# Fitting a minibinder to the lactose-specific IIa component

How does a small protein grip a surface where greasy side chains lie among charged and polar ones? It has to cover the nonpolar groups without leaving the polar ones cut off from water and short of a partner. That is the problem posed by a mostly helical site on the lactose-specific IIa component of the phosphotransferase system (PTS) from Lactobacillales.

Target sequence: MELGISRDQLTTISMNVILHAGNARDLNMSALDMLAKSDKDYDEIKRKMDSARKEINQAHKLQTDMIQLEANDKEVPFSVLFIHAQDTLMTITSEVMMTEKIVTILKNLEE

Starting minibinder, 87 residues: SPNSPAGRVRQALVEKAKAHLRKDEFEAALEVIQEVYDFDPKNSLDGLGEAAPFVSELDDGETDPEKLSALEAVADKISRLIGKAKQ

The two are predicted to dock like this:
């Protein structure tokens, strides 16, 4: 069996996934803070949510690259850190989706 | 300004962080990892990059859920500081 990626490379990928997920979480929390105010700047909120989605997309690309290695019959080493990175990304993806729903609801109520 | 003492300080901080991690002193490890960045943010990437694989190795060998959670918090902090150092 042939390794498709070293453990050091997997650690680097894991840290990058965590970084992008964390950036998305920061942007999402900032958008939620703005939504909690009475004078909401929806254009700025949208810019933050778009940036959060870009961060999520970067993290997903790293996951997709790992899936392609396994699909090509290359072995990927076991890593608890990589599992943590994936869990973090899934959690923030759900948080961003909920924030987007809240924005839609509030805008519809105010129109 | 001479650069050789800065390199020794960075390596000493990284080794101190590893020593705390080996002893399950996670709060102390977090503080020292912050010092790796704070000492010289522009040149912290090598030290942070050395600490990350060490945390991953400990993580893979750990079975206690509370220690796993603490190691993951250390990994999250290293990742955040790497991002800051690259800016």
């Amino acid at each position: 069996m042939e390794l498709g990626i070293s453990r050091d490379q997997l650690t680097t990928i894991s840290m990058n996934v965590i970084l992008h997920a964390g950036n998305a979480r920061d942007l999402n929390m900032s958008a939620l803070d703005m939504l909690a105010k009475s004078d909401k700047d929806y254009d700025e909120i949208k810019r933050k949510m778009d940036s959060a989605r870009k961060e999520i997309n970067q993290a997903h690309k790293l996951q997709t690259d790992m899936i392609q290695l396994e699909a090509n019959d290359k072995e990927v080493p076991f890593s608890v850190l990589f599992i943590h990175a994936q869990d973090t990304l899934m959690t923030i993806t759900s948080e961003v989706m909920m924030t987007e729903k809240i924005v839609t609801i509030l805008k519809n109520l105010e129109e | 300004s001479p650069n050789s003492p800065a390199g020794r300080v960075r390596q000493a901080l990284v080794e101190k962080a590893k020593a705390h991690l080996r002893k399950d002193e996670f709060e102390a490890a977090l503080e020292v990892i912050q010092e790796v960045y704070d000492f010289d943010p522009k040149n912290s990437l090598d030290g942070l990059g050395e600490a990350a694989p060490f945390v991953s190795e400990l993580d893979d060998g750990e079975t206690d859920p509370e220690k796993l959670s603490a190691l993951e918090a250390v990994a999250d902090k290293i990742s955040r500081l790497i991002g800051k150092a690259k800016q």

All structures here are predicted, and the binding outcomes are computed from their interfaces rather than measured.

The binder meets the target with helices 3 and 4. Helix 3 runs past target R7, T11, M15, V80 and L81, while helix 4 faces target M15, I18, L19, D26 and H84. Each variant makes one change to the template, meaning the best design so far, and is compared with it.

## Helix 4 opposite target H84

E72F in the binder is expected to raise affinity for the target. The original glutamate rests against target H84, and the phenylalanine keeps that contact while also reaching target V80. An aromatic ring probably suits this spot because it can cover both histidine and valine without burying a charge. E72F joins the template.

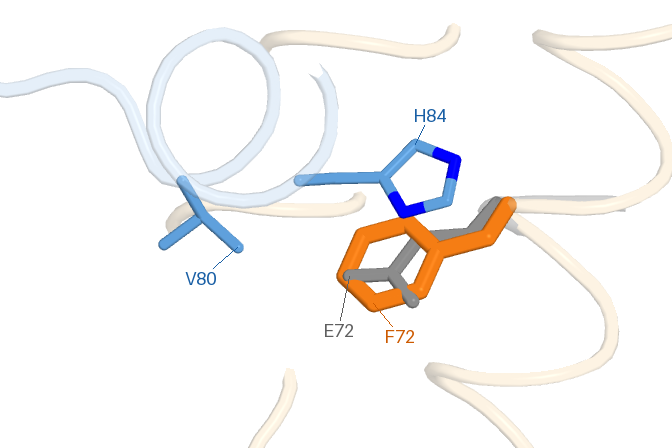
E72F beside target V80 and H84, with the old side chain in gray, the new one in orange and target residues in blue. Only one of the repeated predictions is pictured each time, with dashes for its possible hydrogen bonds; the text follows the consensus of the predictions, so the two can differ.

## Helix 3 along target R7 and D8

For binding to the target, P53S is predicted to be beneficial. Proline leans on target T11, whereas serine forms a hydrogen bond with target D8. Nearby, binder S56 gains a hydrogen bond to target R7. The benefit may come from these polar contacts, from freeing the helix of a rigid proline, or from both. The template now carries E72F and P53S.

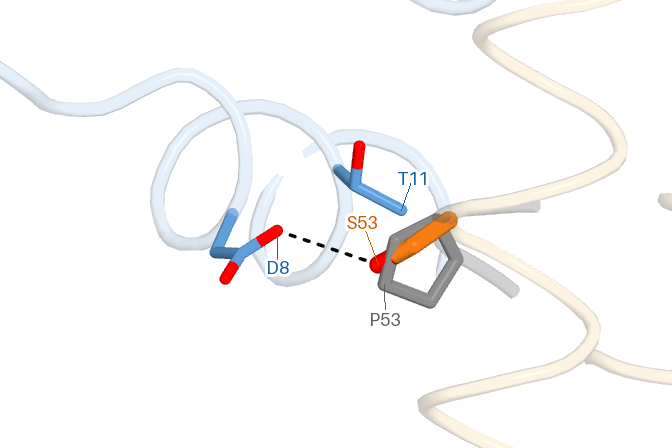
P53S with target D8 and T11.

Put simply, D60N makes the modelled binder stick about as tightly as before. Aspartate forms a salt bridge with target R7 and a hydrogen bond to the backbone of target V80. Asparagine gives up the salt bridge but bonds to the backbone of both F78 and V80 in the target. Its amide can donate as well as accept hydrogen bonds, which may offset the lost charge. The template keeps D60.

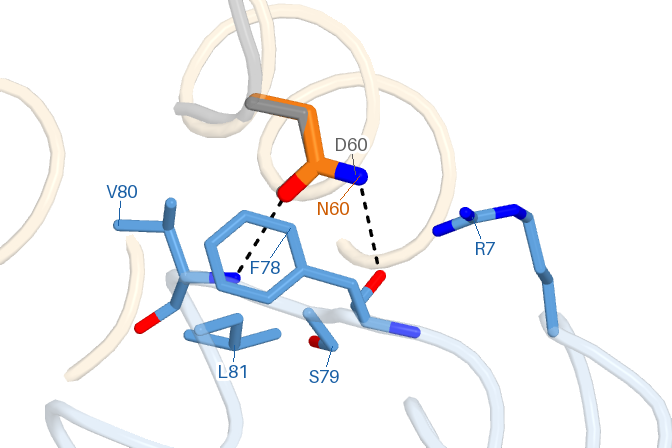
D60N with target R7 and the stretch from F78 to L81.

## Around target V80, L81 and H84

Variant F72M is predicted to be affinity-lowering. Methionine on helix 4 still touches target V80 and H84 and adds L81, but the contacts of helix 3 rearrange. Binder S56 leaves target L81 for T11 and gains a backbone hydrogen bond with target R7, while binder D60 loses its bonds to target R7 and V80. The flexible chain may seat the binder less well than the flat ring does.

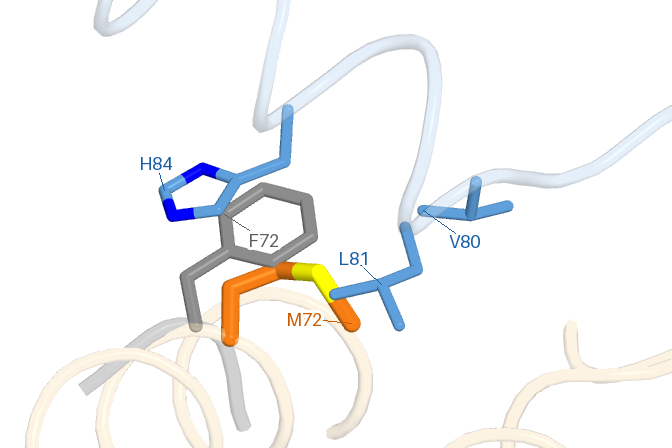
F72M with target V80, L81 and H84.

Against the template, F72P is predicted to make a far poorer binder. The ring that lies against target V80 and H84 is gone, and no reliable bound arrangement emerges. Proline has little reach and lacks the backbone NH that a helix normally uses, so it may both uncover the patch and distort helix 4.

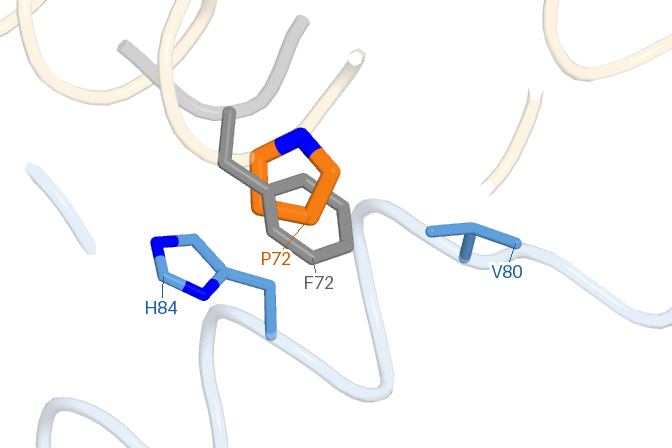
F72P with target V80 and H84.

F72L in the binder is expected to lower affinity sharply. Leucine is nonpolar and comfortable in helices, yet this variant cannot be placed on the target with confidence. Taken together, the changes at position 72 suggest that target V80 and H84 favor the shape of an aromatic ring over greasiness alone. F72 stays.

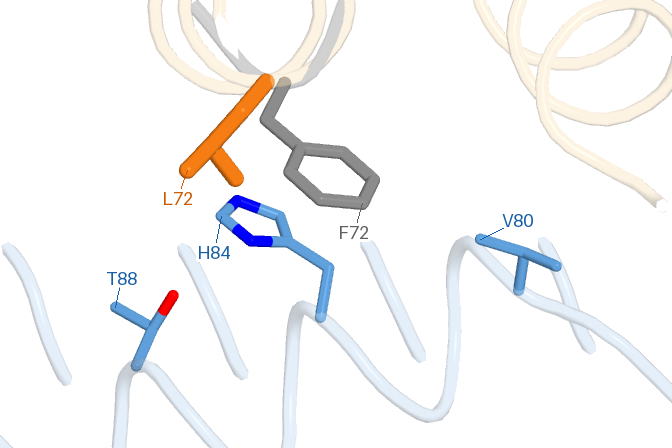
F72L laid onto the template's pose, with target V80, H84 and T88.

For predicted binding, D59W is strongly detrimental. The aspartate on helix 3 sits against target V80, and with tryptophan there is no dependable model of the complex from which to read new contacts. The large indole may need more room than this spot offers, and the template is unchanged.

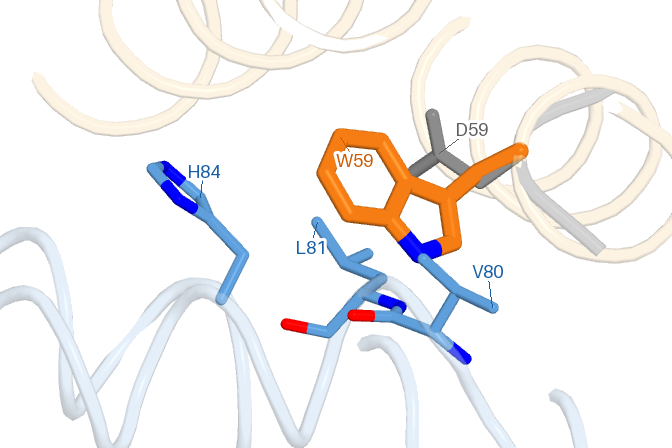
D59W overlaid on the template's pose, with target V80, L81 and H84.

## Helix 4 across target M15

In the model, A75L makes the binder stick far less tightly. Alanine only grazes target M15 and L81, which might seem to leave a gap worth filling, but leucine leaves the binding mode uncertain. A light contact need not mean spare room, and a small side chain may be what lets the helices approach closely. A75 stays.

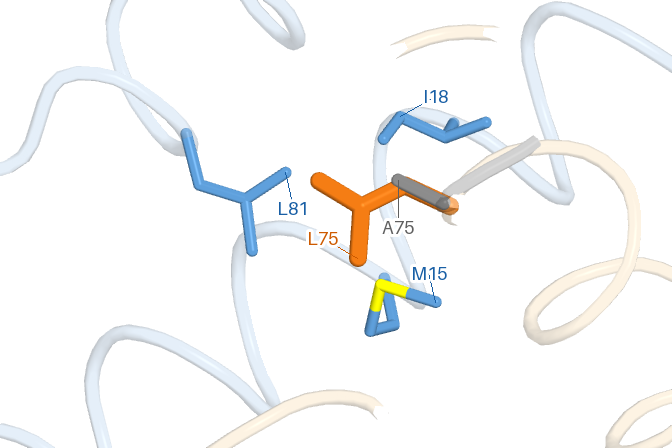
A75L laid onto the template's pose, with target M15, I18 and L81.

Variant S79L is computed to be strongly affinity-lowering. Binder S79 forms hydrogen bonds to the backbone of target M15 and L19 while nestling against M15 and I18. Leucine yields no trustworthy complex and is set aside. It removes the hydroxyl and adds bulk close to the target's backbone, and either could be responsible.

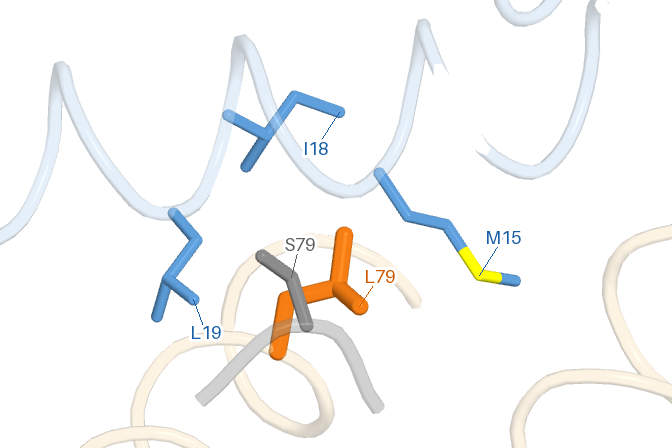
Binder change S79L with target M15, I18 and L19.

## Polar contacts with target D8 and H84

Against the template, S53N is predicted to leave binding essentially unchanged. The serine's hydrogen bond to target D8 disappears, and asparagine merely brushes target D8 and T11. This suggests that the earlier gain from P53S owes more to removing proline than to that particular bond. The template keeps S53.

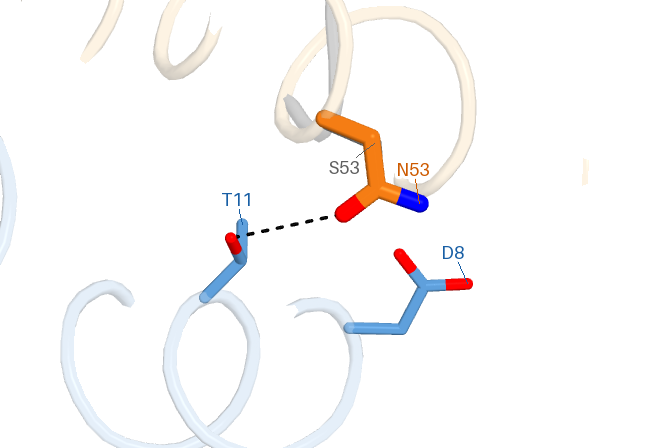
S53N with target D8 and T11.

D76L in the binder is expected to lower affinity greatly. The aspartate on helix 4 touches target I18 and forms a hydrogen bond with target H84, whereas the leucine variant finds no convincing position on the target. Leucine cannot make that bond, but its branched nonpolar shape could equally be the trouble. D76 is retained.

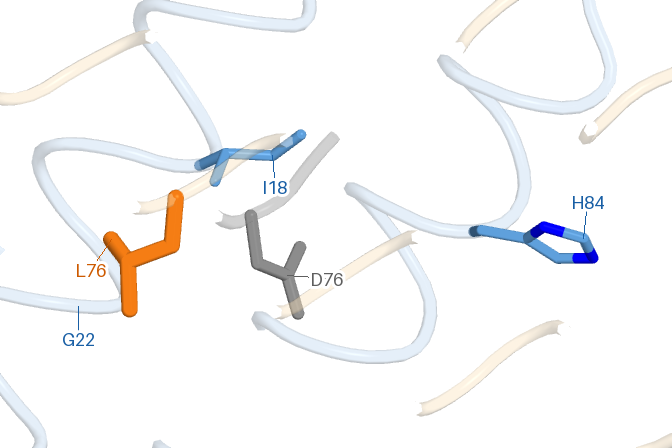
D76L with target I18, G22 and H84.

## Helix 3 and the binder's N-terminus

For binding to the target, A52W is predicted to be detrimental. Alanine contacts target M15, and tryptophan spreads over target T11, S14, M15 and L81. Binder F72 also picks up target L81. However, binder S56 loses its hold on target R7 and L81, and binder D60 loses its hydrogen bond to the backbone of target V80. The large ring appears to win its contacts at its neighbors' expense, so A52 stays.

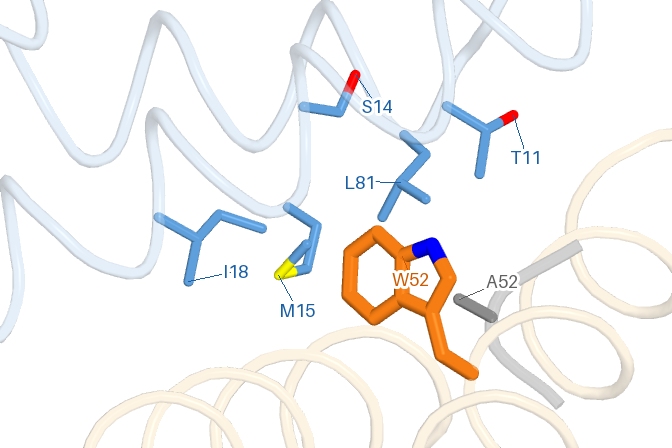
A52W with target T11, S14, M15, I18 and L81.

Put simply, S1N is expected to leave the binder sticking much as before. This position lies in a loop at the start of the chain, where neither serine nor asparagine keeps up any contact with the target. The change is not carried forward.

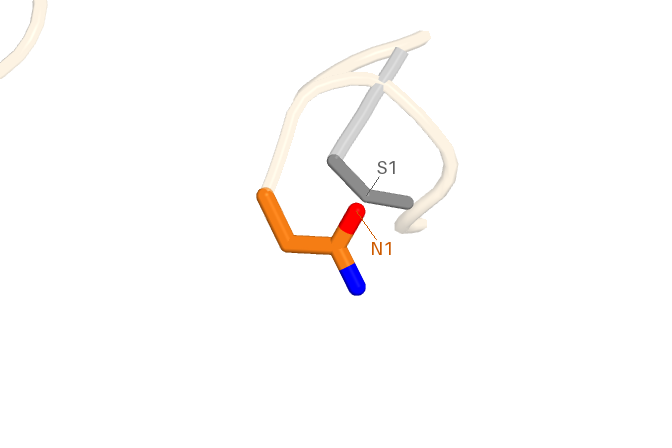
S1N, with no target residue close enough to be drawn.

Variant D59L is predicted to be affinity-enhancing. Where aspartate rests only on target V80, leucine lies against both V80 and L81. It offers these aliphatic side chains a nonpolar partner and probably avoids the cost of stripping water from a carboxylate. Given the result with tryptophan here, size and shape seem to matter too. D59L joins E72F and P53S in the template.

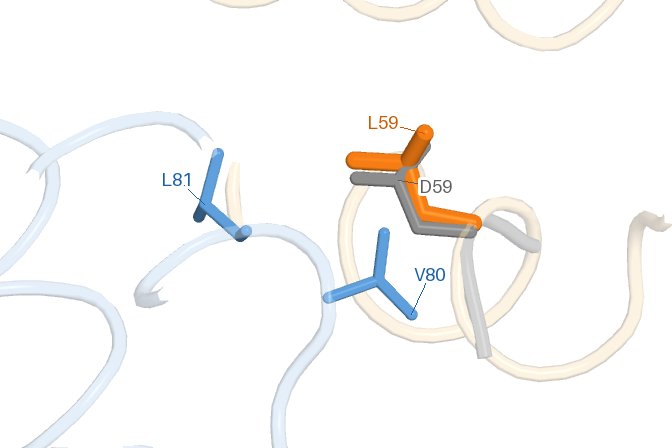
D59L with target V80 and L81.

## Helix 4 along target I18, L19 and G22

Against this template, S79I is predicted to give a poorer binder. Isoleucine contacts target M15, I18 and L19 but cannot reproduce the serine's hydrogen bonds to the target backbone. Binder I78 and I82 also lose touch with target M15. As with leucine, a larger nonpolar group seems a poor substitute for a small hydroxyl, perhaps because it holds the helices apart. Serine stays.

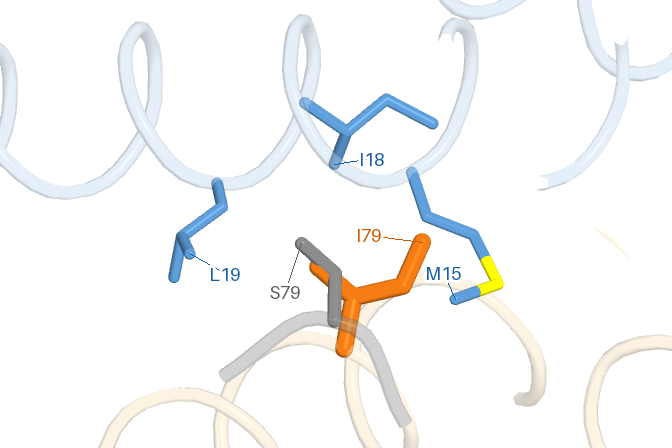
Binder change S79I with target M15, I18 and L19.

D76Y in the binder is expected to leave affinity about intact. Tyrosine trades the hydrogen bond with target H84 for packing against target I18 and G22. Binder S79 loses its hydrogen bonds to the target backbone and instead leans on target L19, while binder R80 gains a hydrogen bond to the backbone of L19 and contact with G22.

Gains and losses appear to cancel. The bond to H84 is thus replaceable, and leucine may have fared badly because it offers no such compensation, although it was tried on an earlier template. D76 stays.

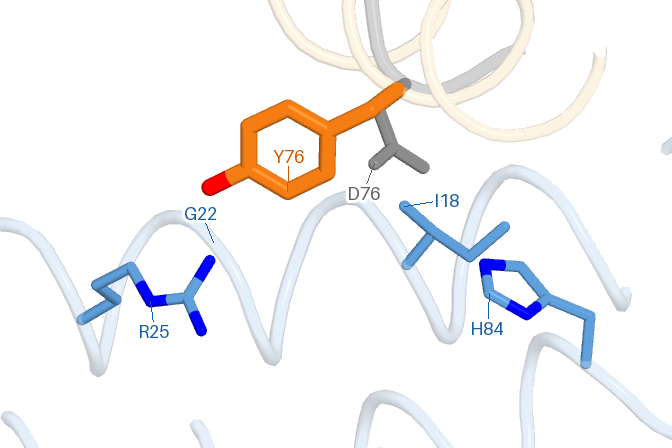
D76Y with target I18, G22, R25 and H84.

## Helix 3 against target L81

For computed binding, S56M is strongly detrimental. Serine fits against target L81, and with methionine the binder has no well-defined placement. There are no new contacts to explain the drop, though crowding by the longer side chain is plausible. The template keeps S56.

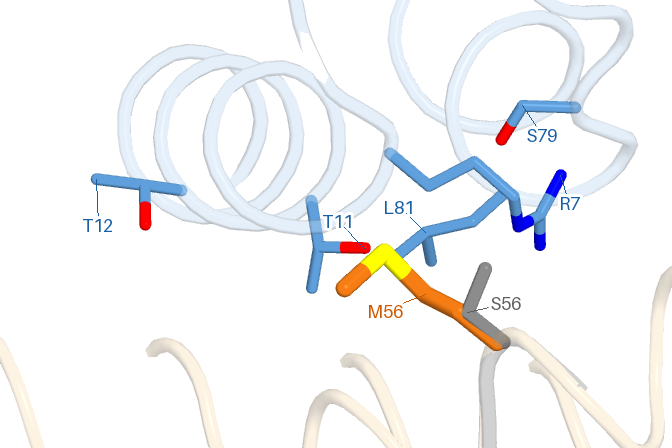
S56M overlaid on the template's pose, with target R7, T11, T12, S79 and L81.

## The whole interface

The best design overall combines E72F, P53S and D59L, and it is predicted to bind far better than the start.

Final sequence: SPNSPAGRVRQALVEKAKAHLRKDEFEAALEVIQEVYDFDPKNSLDGLGEAASFVSELLDGETDPEKLSALFAVADKISRLIGKAKQ

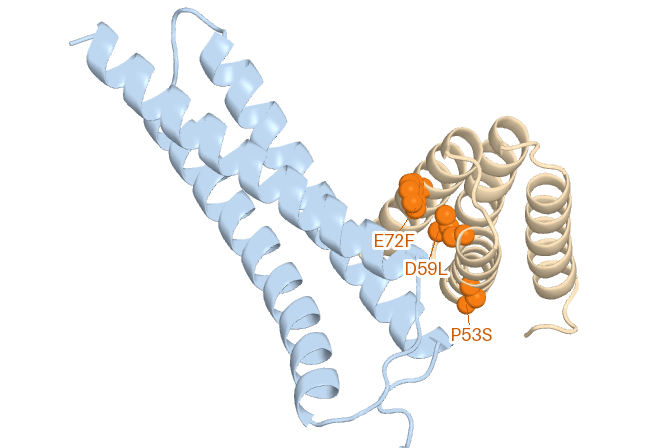
The final complex, with the target in pale blue, the binder in pale orange and the side chains that differ from the start as orange spheres.

The predictions favor well-fitted nonpolar cover for target V80, L81 and H84. At binder position 72 that means phenylalanine over glutamate, methionine, leucine or proline. At position 59 it means leucine over aspartate or the much larger tryptophan.

Near target M15 and L81, they favor the small binder residues A52, S56, A75 and S79, where every larger replacement tried lowers predicted affinity. Binder S79 also bonds to the target backbone, while binder I78 and I82 supply further packing on M15.

Polar partners complete the modelled interface. Binder D60 and R80 form salt bridges with target R7 and D26, respectively, and binder D76 and K86 form hydrogen bonds with target H84 and N16. There is some latitude, since asparagine at 60 and tyrosine at 76 are tolerated, each with substitute contacts. Position 53, which has no steady contact in the final complex, accepts serine or asparagine. The predictions argue against proline at 53 or 72, leucine at 76, and added bulk where the binder's small side chains face the target, even when the larger residue itself touches more of the surface.